# Reading a minibinder interface, side chain by side chain

The starting design is a helical minibinder of 79 residues, whose third and fourth helices rest on a loop-rich surface of 2-amino-4-hydroxy-6-hydroxymethyldihydropteridine pyrophosphokinase from Alphaproteobacteria.

Starting design: MKTLLEFLLDHEDRVVASFSRPSDRRFVRRAFERIAKSNGSFPEILDVVFDFGEAQGRELVASRLMNRVQRVRKKWKAQ

Target: MFIGAGANLPHPSYASPRETLQAALLELDRRGIRVLRYSRWYRTAPVPASDQPWYVNVVAEVATSLSADDLLATLHEIEDLFGRVRSVPNAPRLIDLDLLDYRGEIAAPGAGRAILPHSRMSERAFVLRPLADLAPTWRHPVSGTPIHDLLKALPADQVAQPFQPAGLPFGRGQV

Here is the predicted structure of the unmutated complex.
């Protein structure tokens, strides 16, 4: 199973968006969603293009006994735990956790149901580039398209660039 | 035909002027000094700007600078 994680705003408890996401990955483990590996860290331009800050993105491979729907619900609980900008009602979440793929399963939309695979992942460099770090042989479960062909089809203006976090060793499980 | 680096440096004054605070404009000028010493590839320009922003505690300003740089790059590609 693959989970996408992203942040572009400082969190009051962490020194950087990357450190916020690392804390979110640890929270997955505490909730029985074991993080097996994670990709390189990426700086990504906002999609769609805007004046928002650039994102830090990562993809994690996980193992869990949770159903896809329960896994999605748990991801939403972790997003809520990490909160919002408290000075603005209905402010955006400080982190995004997306269920990208659940064992290659295909699930149609429904109330509170996981949509599998994640909508529009095949069009987004900030998903596909880190996913390819972990799963270079991955195929889209609906189209059967190999990930390398999906990467070739990405718009050239979707920037996703790997980087080394300053002053920190690589985390365990990073490829 | 101009390289990306030459084209970006030609836009420095307009990019700097798009920032309202003097401290932000000063940061952006210093970032352009580092861009000018780069190899001129877009990946290196991106690393230079974000590395400098992190070192100065100005990551949000570095991010806004990169939004401008991306717009200039799109204009450069369209020529």
């Amino acid at each position: 199973m693959f989970i996408g994680a992203g942040a572009n705003l400082p969190h009051p408890s962490y020194a950087s968006p990357r450190e916020t996401l690392q804390a979110a990955l640890l929270e997955l483990d505490r909730r029985g969603i074991r993080v097996l590996r994670y990709s390189r860290w990426y700086r990504t331009a906002p999609v769609p293009a805007s004046d928002q800050p650039w994102y830090v993105n990562v993809v994690a491979e996980v193992a869990t006994s949770l159903s896809a729907d329960d896994l999605l619900a748990t991801l939403h609980e972790i997003e809520d735990l990490f909160g919002r900008v408290r000075s603005v009602p209905n402010a955006p979440r400080l982190i995004d956790l997306d269920l990208l793929d659940y064992r290659g399963e295909i699930a149609a939309p429904g109330a509170g149901r996981a949509i599998l695979p994640h909508s529009r992942m095949s069009e987004r460099a900030f998903v596909l580039r880190p996913l390819a770090d972990l799963a270079p042989t991955w195929r889209h479960p609906v189209s059967g398209t190999p990930i390398h062909d999906l990467l070739k089809a990405l718009p050239a203006d979707q920037v996703a660039q790997p980087f080394q976090p300053a002053g920190l060793p690589f985390g365990r499980g990073q490829v | 035909m101009k390289t990306l680096l030459e084209f970006l440096l030609d836009h420095e004054d307009r990019v700097v002027a798009s920032f309202s605070r003097p401290s932000d404009r000063r940061f952006v000028r210093r970032a352009f000094e580092r861009i000018a010493k780069s190899n001129g590839s877009f990946p290196e320009i991106l690393d230079v700007v974000f590395d400098f922003g992190e070192a100065q505690g100005r990551e949000l300003v570095a991010s806004r600078l990169m939004n401008r740089v991306q717009r200039v790059r799109k204009k450069w590609k369209a020529q």

All structures here are computed, and the effects on binding are predicted from them rather than measured.

The interface centres on target Trp54. The binder surrounds it with Leu46, Phe50 and Met66, while Ser63 and Asn67 supply hydrogen bonds. Nearby, binder Phe42 meets target Val159, and binder Leu60 meets target Pro53. Each candidate is made from, and compared with, the best design so far, called the incumbent.

## p.Leu46Ile

Does moving a branch point on helix 3 matter? With p.Leu46Ile, the candidate ranks higher and becomes the incumbent. Isoleucine keeps leucine's contacts with target Trp54 and Gln161 but leaves target Arg43, which gains a salt bridge to binder Glu59. The new shape may preserve the packing while freeing the arginine to pair.

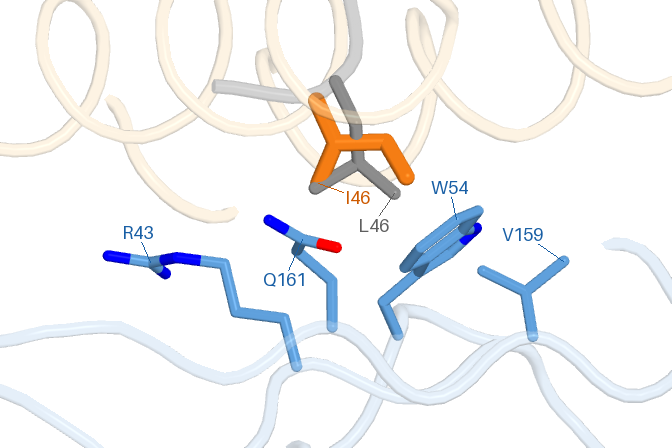
Binder p.Leu46Ile, with the old side chain gray, the new one orange, and target Arg43, Trp54, Val159 and Gln161 blue. The close-ups each come from a single predicted structure, whose polar contacts are dashed; only those that persist from model to model count as bonds in the text.

## p.Asp47Ser

What if the neighbouring aspartate shrinks to serine? The ranking is about the same, so the incumbent stays. A hydrogen bond to target Gln161 disappears, while binder Pro43 settles against that glutamine. Either the bond contributes little or the new contact compensates.

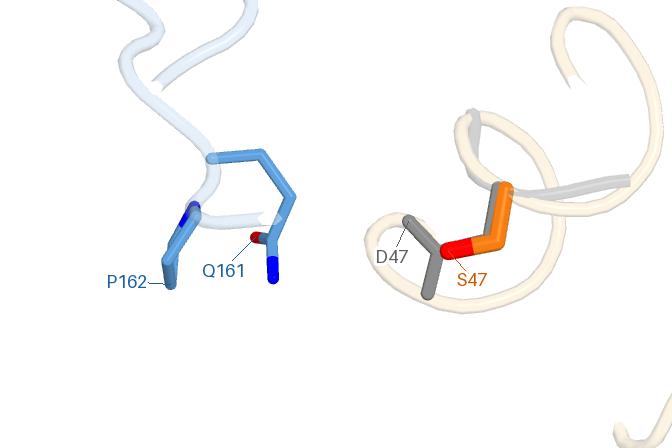
Binder p.Asp47Ser beside target Gln161 and Pro162.

## p.Ile46Gln

Can position 46 take a polar amide? This replacement is expected to reduce affinity sharply. Glutamine still touches target Trp54 and Gln161, and new polar contacts appear elsewhere, but binder Glu59 loses its bridge to target Arg43. A likely cost is the partial burial of an amide where hydrocarbon fits better.

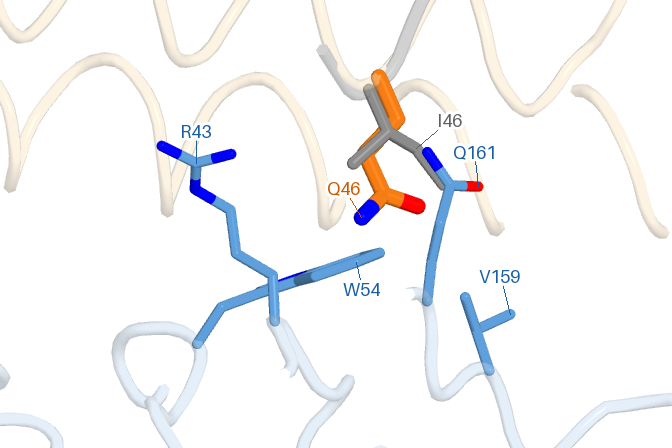
Binder p.Ile46Gln among target Arg43, Trp54, Val159 and Gln161.

## p.Phe50Glu

How does an acid fare in place of the ring at position 50? The predicted effect is strongly negative. Phenylalanine lies against target Arg43 and Trp54, whereas the glutamate candidate cannot be placed reliably on the target. A charge complementary to arginine seems a poor substitute for a broad nonpolar face.

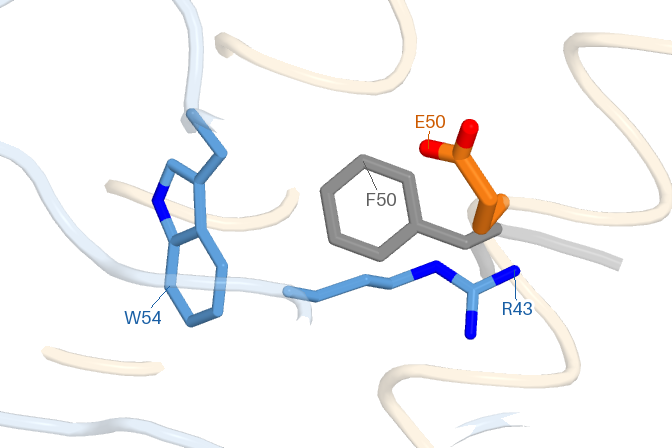
Binder p.Phe50Glu with target Arg43 and Trp54.

## p.Asn67Glu

And glutamate at position 67, on helix 4? It ranks lower. Asparagine hydrogen-bonds to target Trp54 and to the backbone of target Asp51 and Gln52; glutamate merely rests against Asp51, and contacts gained elsewhere do not make up the difference. A carboxylate cannot donate hydrogen bonds as an amide does, and it may also repel the aspartate.

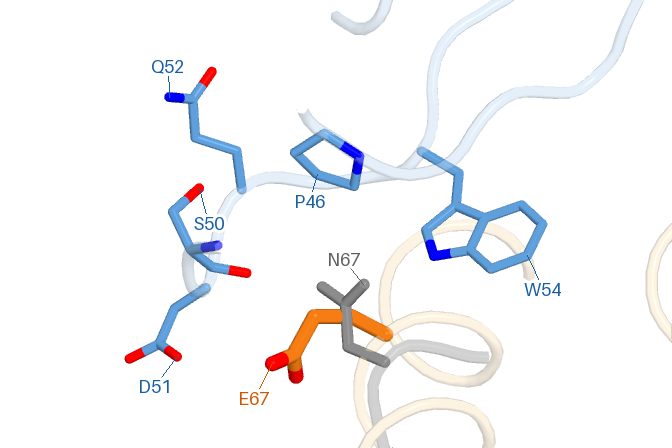
Binder p.Asn67Glu near target Pro46, Ser50, Asp51, Gln52 and Trp54.

## p.Gln70Met

What does methionine do at position 70, a turn further along? It is expected to enhance affinity and is carried forward. Glutamine's hydrogen bond to the backbone of target Asp157 gives way to packing against target Trp54 and Val159, and binder Asp47 now leans on target Gln161. A flexible, nonpolar chain appears well suited to this hydrophobic patch.

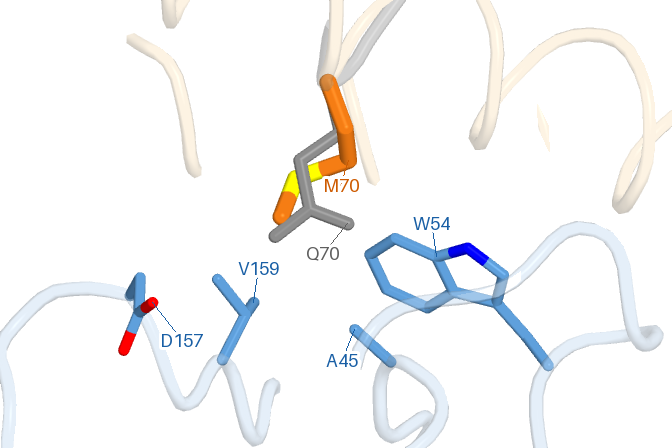
Binder p.Gln70Met among target Ala45, Trp54, Asp157 and Val159.

## p.Met70Phe

Does an aromatic ring suit the same spot? The phenylalanine candidate ranks far lower, and methionine stays. The ring reaches target Ala45 and Asp157 as well as Trp54 and Val159. Touching more residues need not mean fitting better: a rigid ring may crowd a space to which methionine can adapt.

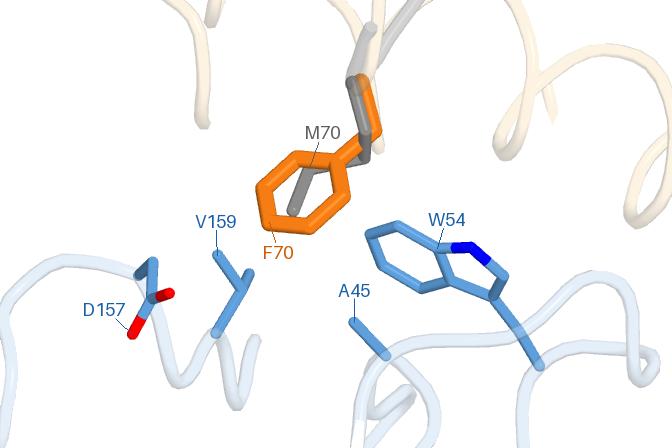
Binder p.Met70Phe among target Ala45, Trp54, Asp157 and Val159.

## p.Phe50His/p.Ser63Lys/p.Asn67Ile

What happens when histidine, lysine and isoleucine arrive together at positions 50, 63 and 67? A large reduction in affinity is predicted. No reliable bound arrangement emerges, so the new contacts are unknown. All three original residues engage target Trp54, through packing or hydrogen bonds. Disturbing them at once plausibly undermines the centre of the interface, though no single replacement can be blamed.

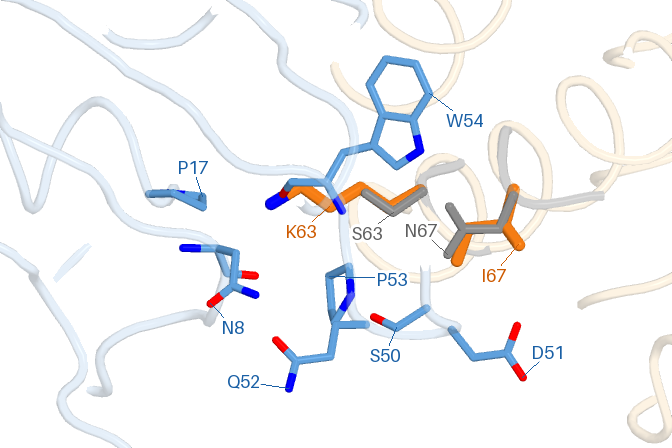
Binder p.Asn67Ile and p.Ser63Lys, overlaid on the incumbent's pose, near target Asp51, Gln52, Pro53 and Trp54.

## p.Glu59Thr

Does it matter if Glu59 on helix 4 becomes threonine? The predicted effect is neutral, leaving the incumbent in place. Threonine makes no lasting contact, so the salt bridge to target Arg43 goes, as does the packing of binder Asp47 against target Gln161. The bridge looks dispensable, which weakens it as an explanation for the earlier gain from Ile46.

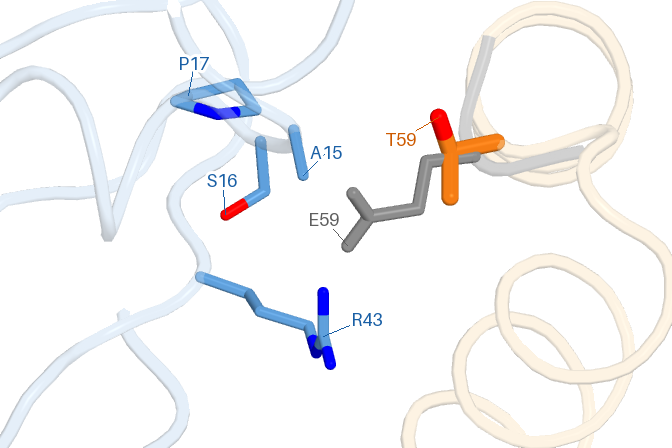
Binder p.Glu59Thr with target Ala15, Ser16, Pro17 and Arg43.

## p.Val16Ala/p.Pro43Glu/p.Arg64Ala

What about alanines at positions 16 and 64, combined with glutamate at 43? This candidate ranks higher, and all three replacements enter the incumbent. On helix 3, Glu43 lies against target Gln161, which proline only grazes. Neither position 16 on helix 1 nor position 64 on helix 4 holds a steady target contact, before or after.

Meanwhile, binder Asp47 loses its packing against target Gln161, and binder Glu59 its bridge to target Arg43. The new glutamate contact may help, but its share cannot be separated from that of the alanines.

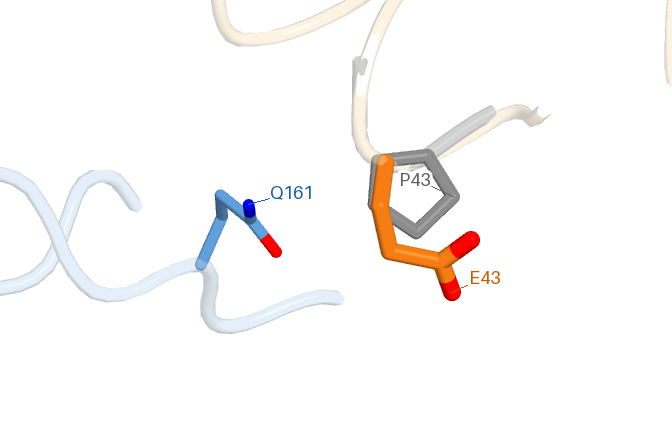
Binder p.Pro43Glu beside target Gln161.

## p.Phe50Tyr

How much difference does a hydroxyl on the Phe50 ring make? Tyrosine is expected to reduce affinity greatly. It meets target Arg43 and Trp54 just as phenylalanine does, so the contacts do not explain the result. One possibility is that the hydroxyl sheds water without finding a partner.

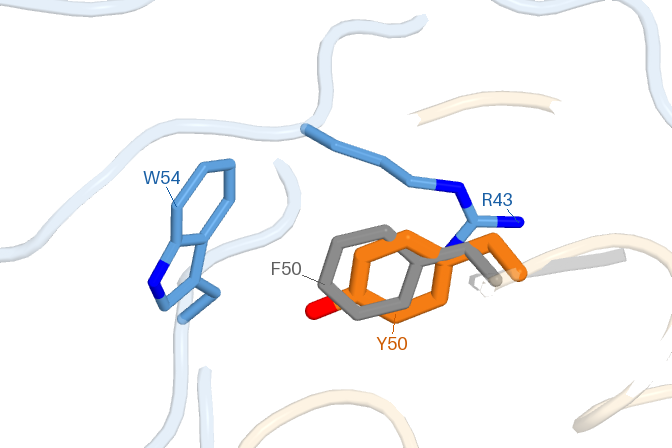
Binder p.Phe50Tyr with target Arg43 and Trp54.

## p.Glu43Leu/p.Asp47Glu/p.Glu59Ile

What follows if two glutamates turn hydrophobic and Asp47 lengthens? The candidate ranks much lower. Binder Leu43 still meets target Gln161, but Glu47 only brushes it, losing aspartate's hydrogen bond. Binder position 59 remains at the fringe, near target Ser16 and Pro17. Since serine at 47 gives up that bond without evident cost, these contacts hardly account for so large a drop.

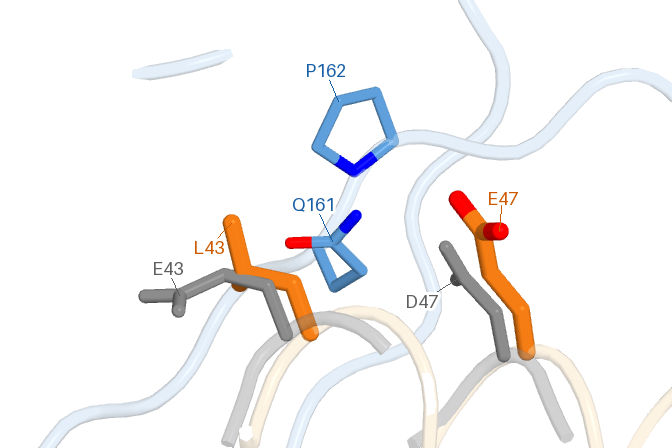
Binder p.Glu43Leu and p.Asp47Glu beside target Gln161 and Pro162.

## p.Asn67Leu

Can leucine, similar in size but nonpolar, stand in for Asn67? The predicted effect is negative. Leucine touches target Asp51 but cannot make asparagine's hydrogen bonds to target Trp54 and the Gln52 backbone. With both an acid and a hydrocarbon falling short, the amide's bonding pattern is probably what this loop favors.

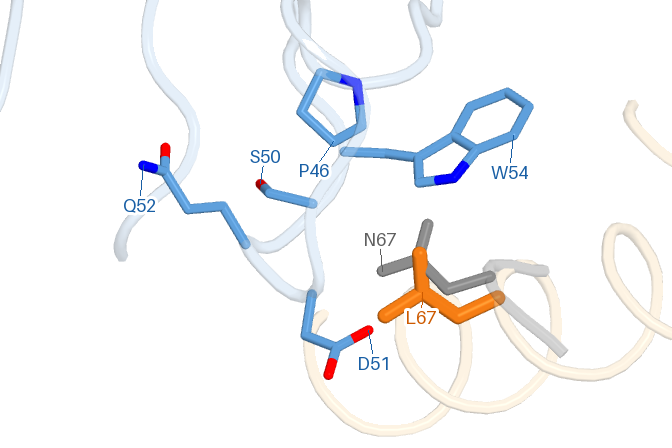
Binder p.Asn67Leu near target Pro46, Ser50, Asp51, Gln52 and Trp54.

## p.Glu43Ile/p.Leu60Ile/p.Met66Trp

How do isoleucines at 43 and 60 fare alongside tryptophan at 66? Together they rank far lower. In the incumbent these positions meet target Gln161, the Pro10 and Pro53 pair, and Trp54, respectively; the candidate has no dependable placement. A bulky indole could crowd target Trp54, but either isoleucine could also contribute.

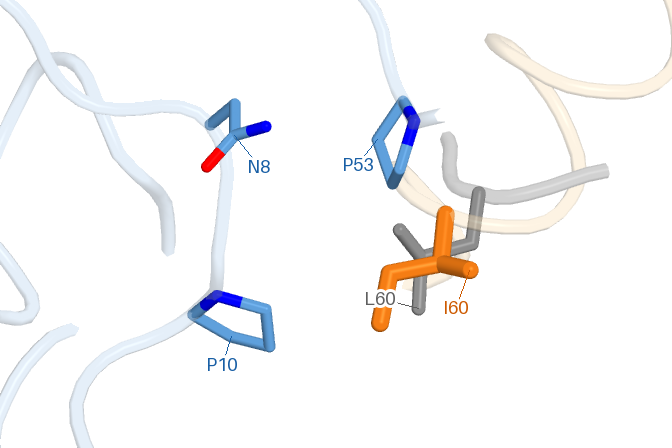
Binder p.Leu60Ile with target Asn8, Pro10 and Pro53.

## p.Glu59Ser/p.Ser63His/p.Arg71Tyr

What if helix 4 takes serine at 59, histidine at 63 and tyrosine at 71? Predicted affinity falls steeply. Binder His63 retains serine's contact with target Pro53 and its bond to the Trp54 backbone, and adds packing against Trp54. However, binder Ser59 and Tyr71 find no steady partners, the salt bridge to target Asp51 is gone, and binder Leu60 leaves target Pro10 and Pro53. The larger histidine may shift the helix, although the replacements are not tested separately.

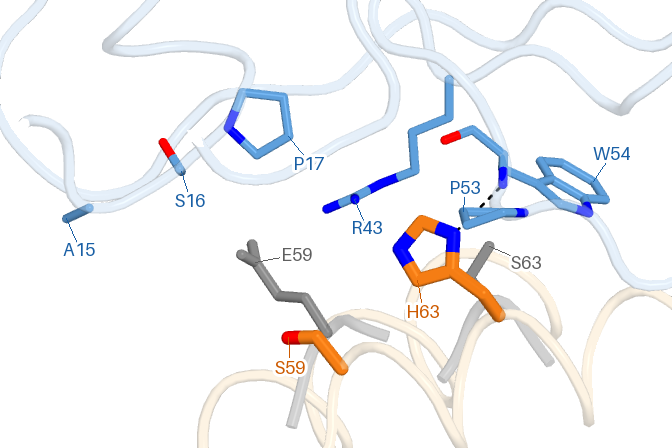
Binder p.Ser63His and p.Glu59Ser near target Ala15, Ser16, Pro17, Arg43, Pro53 and Trp54.

## The resulting design

The best design carries p.Val16Ala/p.Pro43Glu/p.Leu46Ile/p.Arg64Ala/p.Gln70Met. It ranks far higher than the start, and its interface is predicted with confidence.

Final sequence: MKTLLEFLLDHEDRVAASFSRPSDRRFVRRAFERIAKSNGSFEEIIDVVFDFGEAQGRELVASALMNRVMRVRKKWKAQ

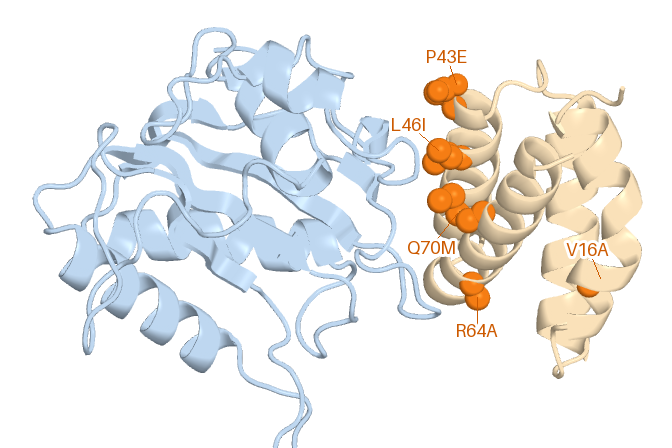
The whole final complex, with the target pale blue, the binder pale orange, and side chains that differ from the start as orange spheres.

So what does this target want? The predictions favor a closely fitted nonpolar surround for target Trp54, built from binder Ile46, Phe50, Met66 and Met70, with Phe42 and Leu60 covering the target's nearby valine and prolines. Shape counts: isoleucine is preferred to leucine at 46, and methionine to phenylalanine at 70.

Along the target loop from Asp51 to Trp54, they favor compact hydrogen-bonding groups, most clearly binder Asn67. Binder Ser63 and the Arg71 salt bridge are also retained, though both are varied only in combinations. At the rim, binder Glu43 and Asp47 meet target Gln161, and binder Glu54 pairs with target Arg43; positions 47 and 59 each tolerate a small polar substitute.

The predictions argue against glutamine at 46, a charge or even a hydroxyl at 50, a rigid ring at 70, and giving up the amide at 67.